# A nanobody against a bacterial DUF5615 protein

The target is a bacterial protein containing a DUF5615 domain, and the sequence used here may cover only one domain of it. The binder is a nanobody (VHH).

Target sequence: MKLLFDHNLSPRLVERLVDLYPNSNHLYLMGLDQASDQVIWETAKLQDYLIVTKDSDFNELLILKGFPPKIIWIRLGNCTTKAIESLLRDNYEIILTFLQNNVMRIIALS

Starting nanobody: QVQLQESGGGLVQAGGSLRLSCAASGSTSNIKFMGWYRQAPGKQREFVAISTDERTYYAGSVKGRFTISRDNAKNTVYLQMNSLEPEDTAVYYCNVYVGGQWYWGQGTQVTVSA

Co-folded model of the target and the binder:
Amino acid sequence: MKLLFDHNLSPRLVERLVDLYPNSNHLYLMGLDQASDQVIWETAKLQDYLIVTKDSDFNELLILKGFPPKIIWIRLGNCTTKAIESLLRDNYEIILTFLQNNVMRIIALS
Amino acid sequence: QVQLQESGGGLVQAGGSLRLSCAASGSTSNIKFMGWYRQAPGKQREFVAISTDERTYYAGSVKGRFTISRDNAKNTVYLQMNSLEPEDTAVYYCNVYVGGQWYWGQGTQVTVSA
Repeated sequence: MKLLFDHNLSPRLVERLVDLYPNSNHLYLMGLDQASDQVIWETAKLQDYLIVTKDSDFNELLILKGFPPKIIWIRLGNCTTKAIESLLRDNYEIILTFLQNNVMRIIALS
Repeated sequence: QVQLQESGGGLVQAGGSLRLSCAASGSTSNIKFMGWYRQAPGKQREFVAISTDERTYYAGSVKGRFTISRDNAKNTVYLQMNSLEPEDTAVYYCNVYVGGQWYWGQGTQVTVSA
């Protein structure tokens, strides 16, 4: 299970989560820091990432383009990278179940 | 593009030790992460250890028994495996992150007999 972190999340999350979410990536580290949401969507689709974002704008793309990818929507508001790391760790089993579900497109975490 | 060459696998009795090596070649300027994953028969590939620019990370099941190290001049990562147990039996894969991309080795077999 591998994650793609968008611009609003720290690239340090890739390192911090290597044990539970191996081979995750970040748009900045991929050289895609200026990419549109559509480019990010297509990258995640082709490379089998789950998109992790604080932004609700991916909901519109999900409606228009469907599966894949799936989206993890972080609803913590203003928060630290440590808080986001803890959220993803604490919800690992729920996210794993979500990945295996063929109906759910998005999961909100708070 | 990056090529990875693993070595050091083999058969060992429980309680024994092995040292794995993985040398990276090709487009290897500034490798950010070098590490090891393993896959036991019938199981998913799992994290073992990784070395970053700042720290080392270990799976709980190997902490205290395995030690990861790297030689940046040789673009080589090592895994010293001590106090081996039969459940450590797996194919061990080298994994590196460079240029925004993850690369995998072909794997080396480690077999720990009772």

The site on the target runs from a helix carrying R12, V14, E15, V18 and D19, through the P22–N25 loop, to L29 in the next helical segment. The nanobody's CDR2 faces the first helix, CDR3 follows the loop, and CDR1 and several framework residues complete the interface. Both chains are numbered sequentially, without an antibody numbering scheme.

Nothing here is measured experimentally: all structures and effects on binding are computational predictions. Each design makes substitutions in the current lead, initially the starting nanobody, and is compared with it.

## The CDR3 tip and CDR2

G100→R in CDR3 makes the nanobody far less likely to bind, by the model. The glycine's backbone hydrogen-bonds to target N25, whereas the arginine design cannot be placed reliably on the target. The loop may need glycine's flexibility or lack room for a long side chain.

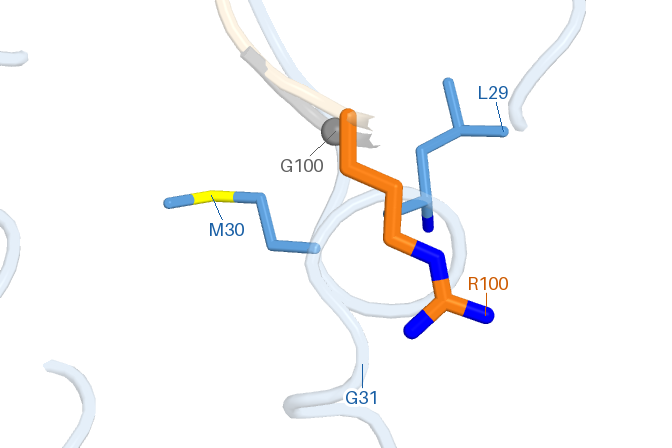
G100→R near target L29, M30 and G31, with the old side chain in gray, the new one in orange and target residues in blue. In every panel, a dashed line is a polar contact in that particular model; the text counts only contacts that most of the models share.

With T52→S/R55→W in CDR2, the predicted chance of binding drops sharply. In the current lead, T52 rests against target E15 and hydrogen-bonds to it, while R55 just grazes it. The new design has no dependable binding geometry, and this pair alone cannot show which substitution is responsible.

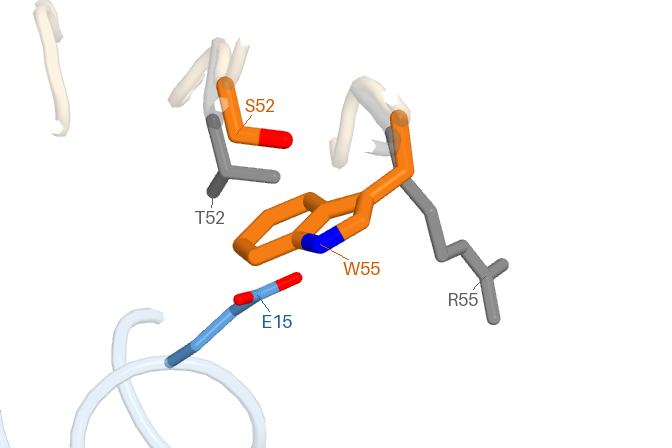
T52→S/R55→W near target E15, overlaid on the earlier design's pose.

I50→R, also in CDR2, is much less likely to bind in the model. Isoleucine makes a hydrophobic contact with target V18, and with arginine the complex becomes uncertain. A long, charged side chain is probably a poor partner for valine. The starting nanobody remains the current lead.

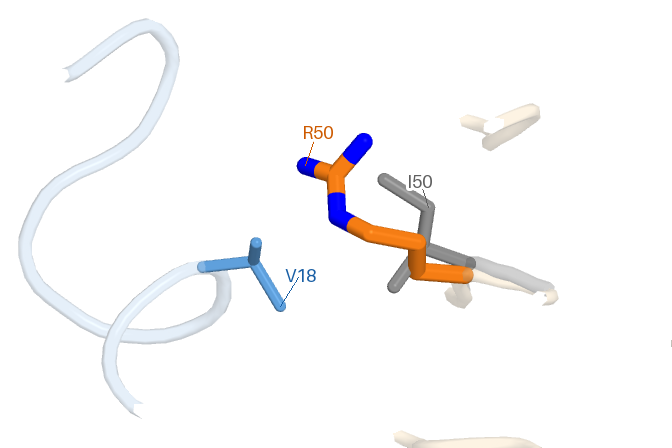
I50→R near target V18, overlaid on the earlier design's pose.

## The L29 and E15 sides of the site

K32→R in CDR1 is more likely to bind, by the model, and becomes the current lead. Lysine and arginine both only brush target L29, and neighboring binder residue F33 loses its packing against target V14. These contacts do not explain the gain.

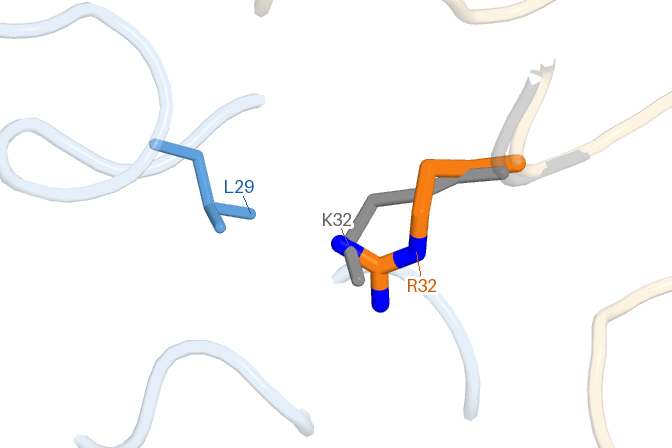
K32→R beside target L29.

The model rates E54→W/Y57→K in CDR2 far more likely to bind, and both substitutions are carried forward. E54 forms a salt bridge with target R12 but sits near the equally negative E15; tryptophan lies against both. Y57 contacts target E15 and V18, whereas lysine hydrogen-bonds to the backbone of E15 and R16, despite approaching the target's positive R89.

Elsewhere, binder F47 gains packing against V18, while F33 and T52 lose interactions with E15 and N95 loses its hydrogen bond to target N23. A more positive CDR2 may suit the acidic E15, but neither substitution can take the credit alone.

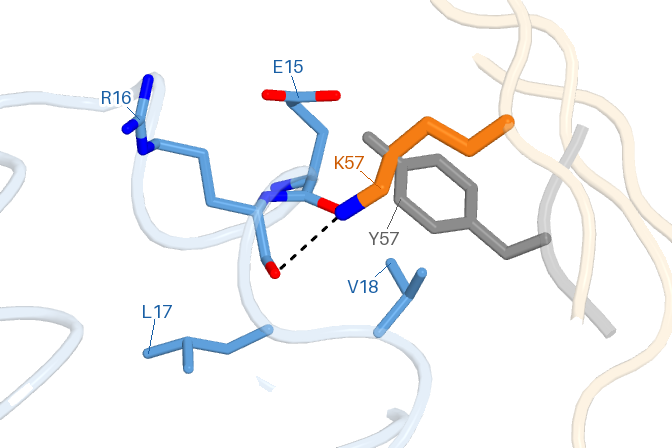
Y57→K with target E15, R16, L17 and V18.

Y97→I in CDR3 leaves the nanobody far less likely to bind, according to the model. Tyrosine hydrogen-bonds to target N25 and lies across N25 and L29. The isoleucine design finds no convincing placement, possibly because this shorter, branched side chain offers N25 nothing polar.

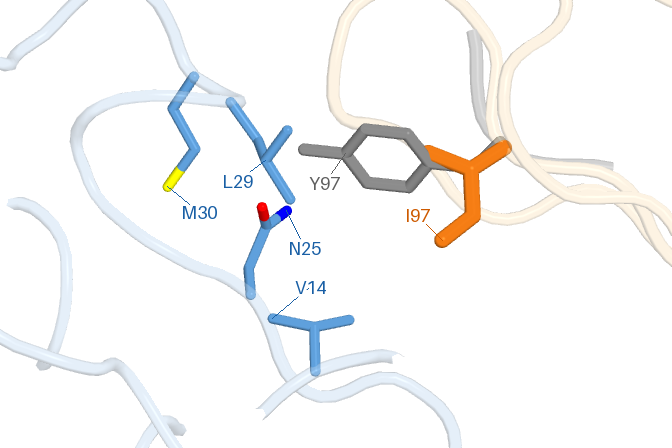
Y97→I with target V14, N25, L29 and M30.

For I50→D, the computed likelihood of binding falls steeply. Aspartate replaces the hydrophobic partner of target V18, and the model cannot settle on a complex. Both charges have now fared poorly here, which suggests a need for nonpolar packing.

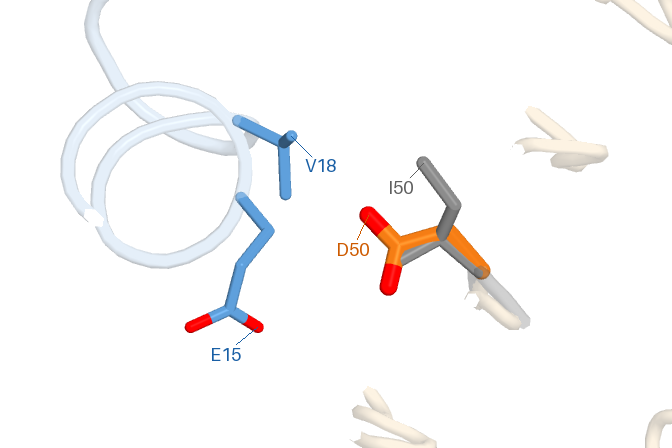
I50→D near target E15 and V18, overlaid on the earlier design's pose.

## CDR2 along the helix and CDR3 at N25

T52→S, this time alone, is about as likely to bind as the current lead in the model, and is not kept. Threonine now makes only glancing contact with target E15; serine sits more closely against it, and binder F33 regains target V14. This tolerance points to R55→W as the likelier problem in the earlier pair, although the background has since changed.

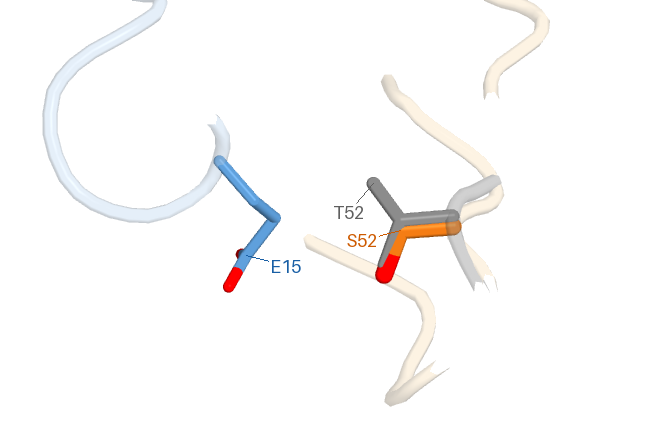
T52→S beside target E15.

R55→H is predicted to be less likely to bind. Both side chains lie against target E15, so the contact itself survives. Histidine is shorter and mostly uncharged, and probably complements the glutamate less well.

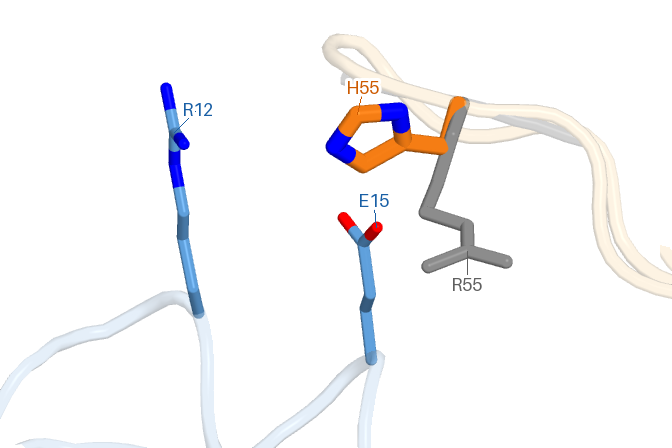
R55→H with target R12 and E15.

The model finds Y97→V much less likely to bind. Valine makes no lasting contact with the target, giving up tyrosine's hydrogen bond to N25 and its packing against N25 and L29. Binder K57 also loses its bond to the backbone of target E15. New contacts from CDR1, with R32 reaching target E15 and L29 and F33 reaching V14, do not compensate.

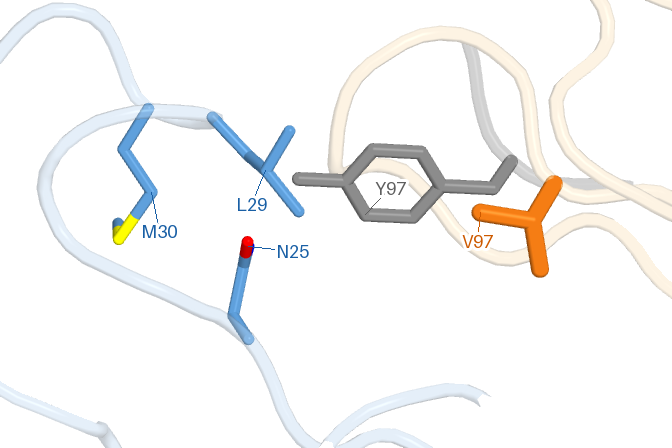
Y97→V with target N25, L29 and M30.

T52→H lowers the modelled likelihood of binding. Histidine does add a hydrogen bond to target E15, and binder F33 and N95 recover contacts. However, W54 comes away from target R12, and K57 loses its bond to the E15 backbone. The larger ring may displace its CDR2 neighbors, costing more than its own hydrogen bond earns.

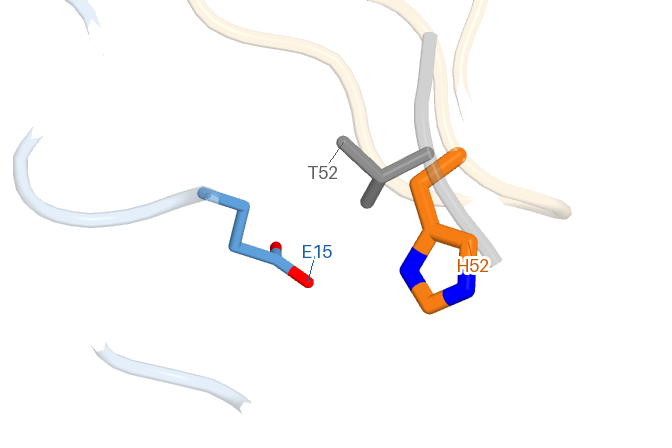
T52→H beside target E15.

With R55→Y, binding becomes far less likely by the model. Tyrosine still rests against target E15, but binder K57 trades its bond to the E15 backbone for a salt bridge with target D19. Extra packing by binder R32 and F33 does not rescue the design. Every ring tried at position 55 appears in a poorer design, suggesting that arginine's charge or flexibility matters.

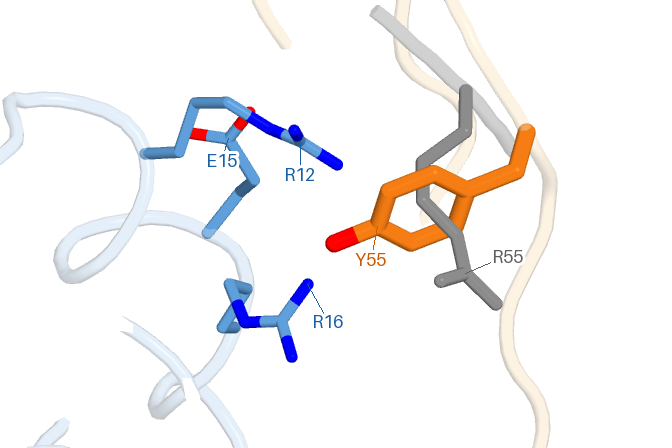
R55→Y with target R12, E15 and R16.

## CDR1 and the L29–V18 surface

R32→I/Y97→N leaves the predicted likelihood of binding essentially unchanged, and the current lead stays. Isoleucine sits against target L29, which arginine only skims. Asparagine keeps just a faint contact with target N25, without tyrosine's hydrogen bond or packing. Meanwhile, binder G100 gains a backbone-to-backbone hydrogen bond with L29, F33 contacts target V14, and N95 bonds to target N23.

Y97 is therefore replaceable in at least one combination. I32 may take over at L29, or polar asparagine may suit position 97 better than isoleucine or valine; the pair does not separate these explanations.

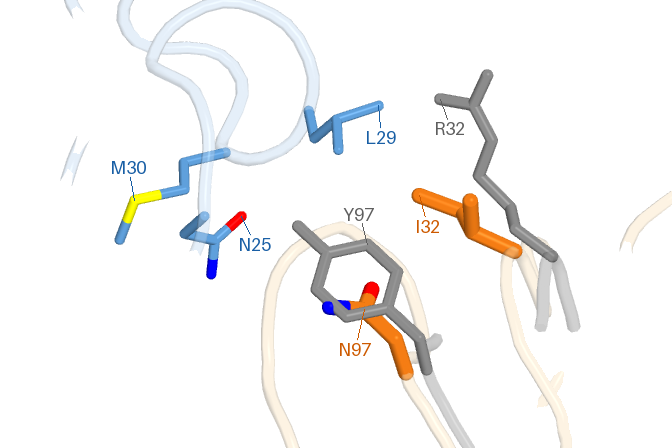
R32→I/Y97→N with target N25, L29 and M30.

F33→Q in CDR1 is far less likely to bind, as the model judges it. Phenylalanine touches target V14 and L29 only lightly, yet the glutamine design has no reliable position on the target. The ring may shield this hydrophobic surface or support nearby binder loops, roles that its sparse direct contacts would understate.

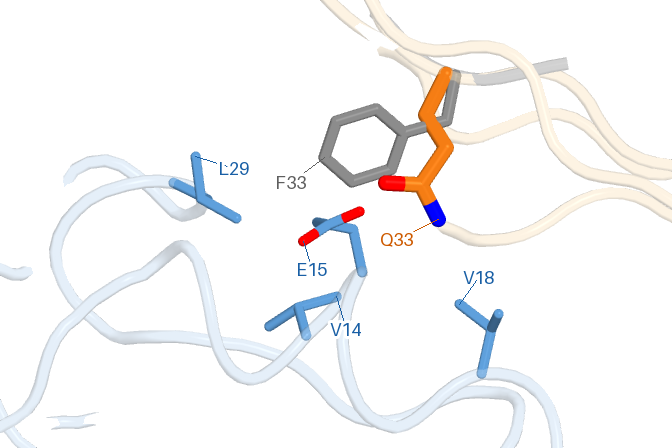
F33→Q near target V14, E15, V18 and L29, overlaid on the earlier design's pose.

R32→E greatly reduces the computed chance of binding. Arginine's contact with target L29 is marginal, so losing it hardly explains why no trustworthy complex emerges. Since lysine, arginine and, in one pairing, isoleucine are all accommodated, negative charge may be the problem, perhaps through repulsion from target E15.

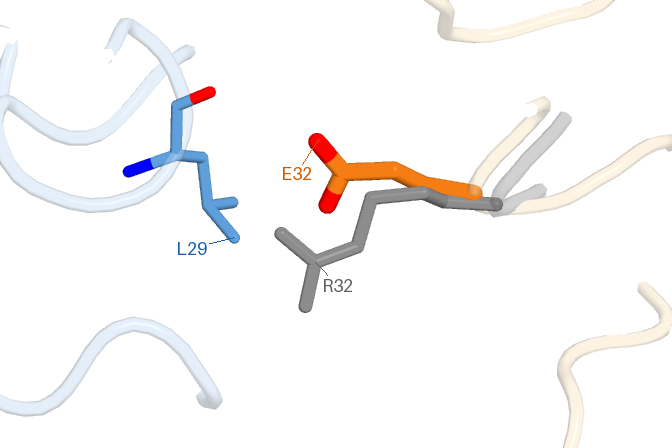
R32→E near target L29, overlaid on the earlier design's pose.

By the model, I50→A is much less likely to bind. Alanine scarcely reaches target V18, and although binder F33 now contacts that valine, K57 loses its bond to the backbone of target E15. Together with the charged replacements, this suggests that position 50 needs bulk as well as hydrophobicity.

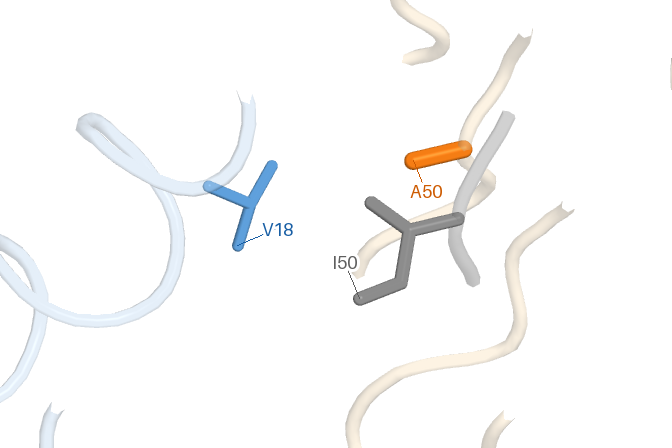
I50→A beside target V18.

## The P22 loop and the R12 edge

N95→H in CDR3 makes binding more likely in the model and becomes the current lead. Asparagine has no persistent target contact at this stage, whereas histidine hydrogen-bonds to the backbone of target P22. Binder W104 shifts its packing from target N23 to P22, and K57 gains a salt bridge with target E15. Histidine's longer reach probably helps anchor the target loop.

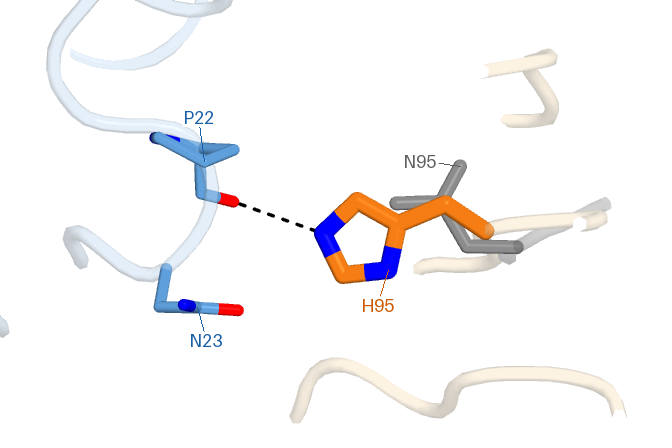
N95→H with target P22 and N23.

W54→E, which restores the starting residue, is about equally likely to bind by the model and is not adopted. Tryptophan covers target P11, R12 and E15; glutamate recovers the salt bridge with R12, along with the unfavorable closeness to E15. Binder R55 and K57 lose packing against E15, while CDR1 rearranges its contacts. Tryptophan thus seems dispensable here, hinting that Y57→K drives much of the earlier paired gain, although H95 is now present too.

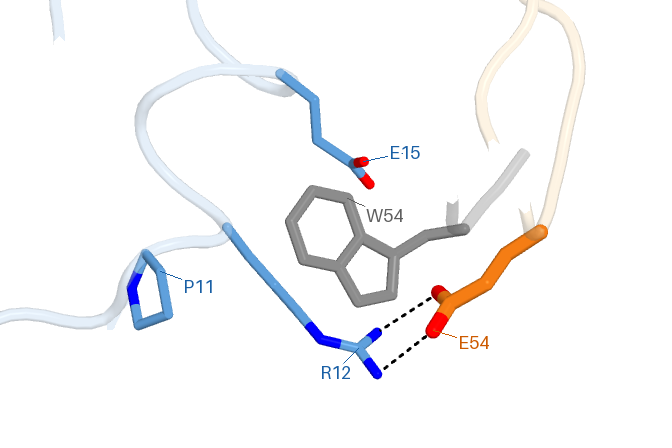
W54→E with target P11, R12 and E15.

## The assembled interface

The best design overall carries K32→R/E54→W/Y57→K/N95→H. By the model, it is far more likely to bind than the starting nanobody, and its interface is predicted with confidence.

Final nanobody: QVQLQESGGGLVQAGGSLRLSCAASGSTSNIRFMGWYRQAPGKQREFVAISTDWRTKYAGSVKGRFTISRDNAKNTVYLQMNSLEPEDTAVYYCHVYVGGQWYWGQGTQVTVSA

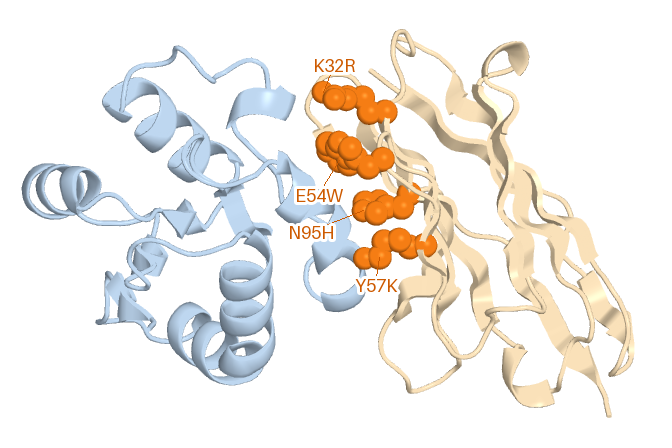
The final complex, with the target in pale blue, the binder in pale orange and side chains that differ from the start as orange spheres.

## What the target wants from a binder

On the helix, the predictions favor a bulky hydrophobic partner for target V18, supplied by binder I50 with framework F47 alongside. They also favor long, positive side chains around target E15, where binder R55 and K57 both form salt bridges. Position 52 does best small, as threonine or serine, while position 54 accepts tryptophan or glutamate.

Along the target's P22–N25 loop, the favored arrangement uses hydrogen bonds: binder H95 to the P22 backbone, W104 to N23, W102 to the S24 backbone, and Y97 and the G100 backbone to N25. Framework Y37 bridges helix and loop, bonding to the V18 backbone and resting against P22. Y37, F47, W102 and W104 are never varied, so their importance is inferred from contacts alone. Near target L29, the predictions favor keeping F33 and using arginine at position 32, with Y97 giving way to asparagine only as tested alongside I32.

They disfavor charge or a very small side chain at binder position 50, rings at 52 or 55, glutamate at 32, glutamine at 33, isoleucine or valine at 97, and arginine in place of G100.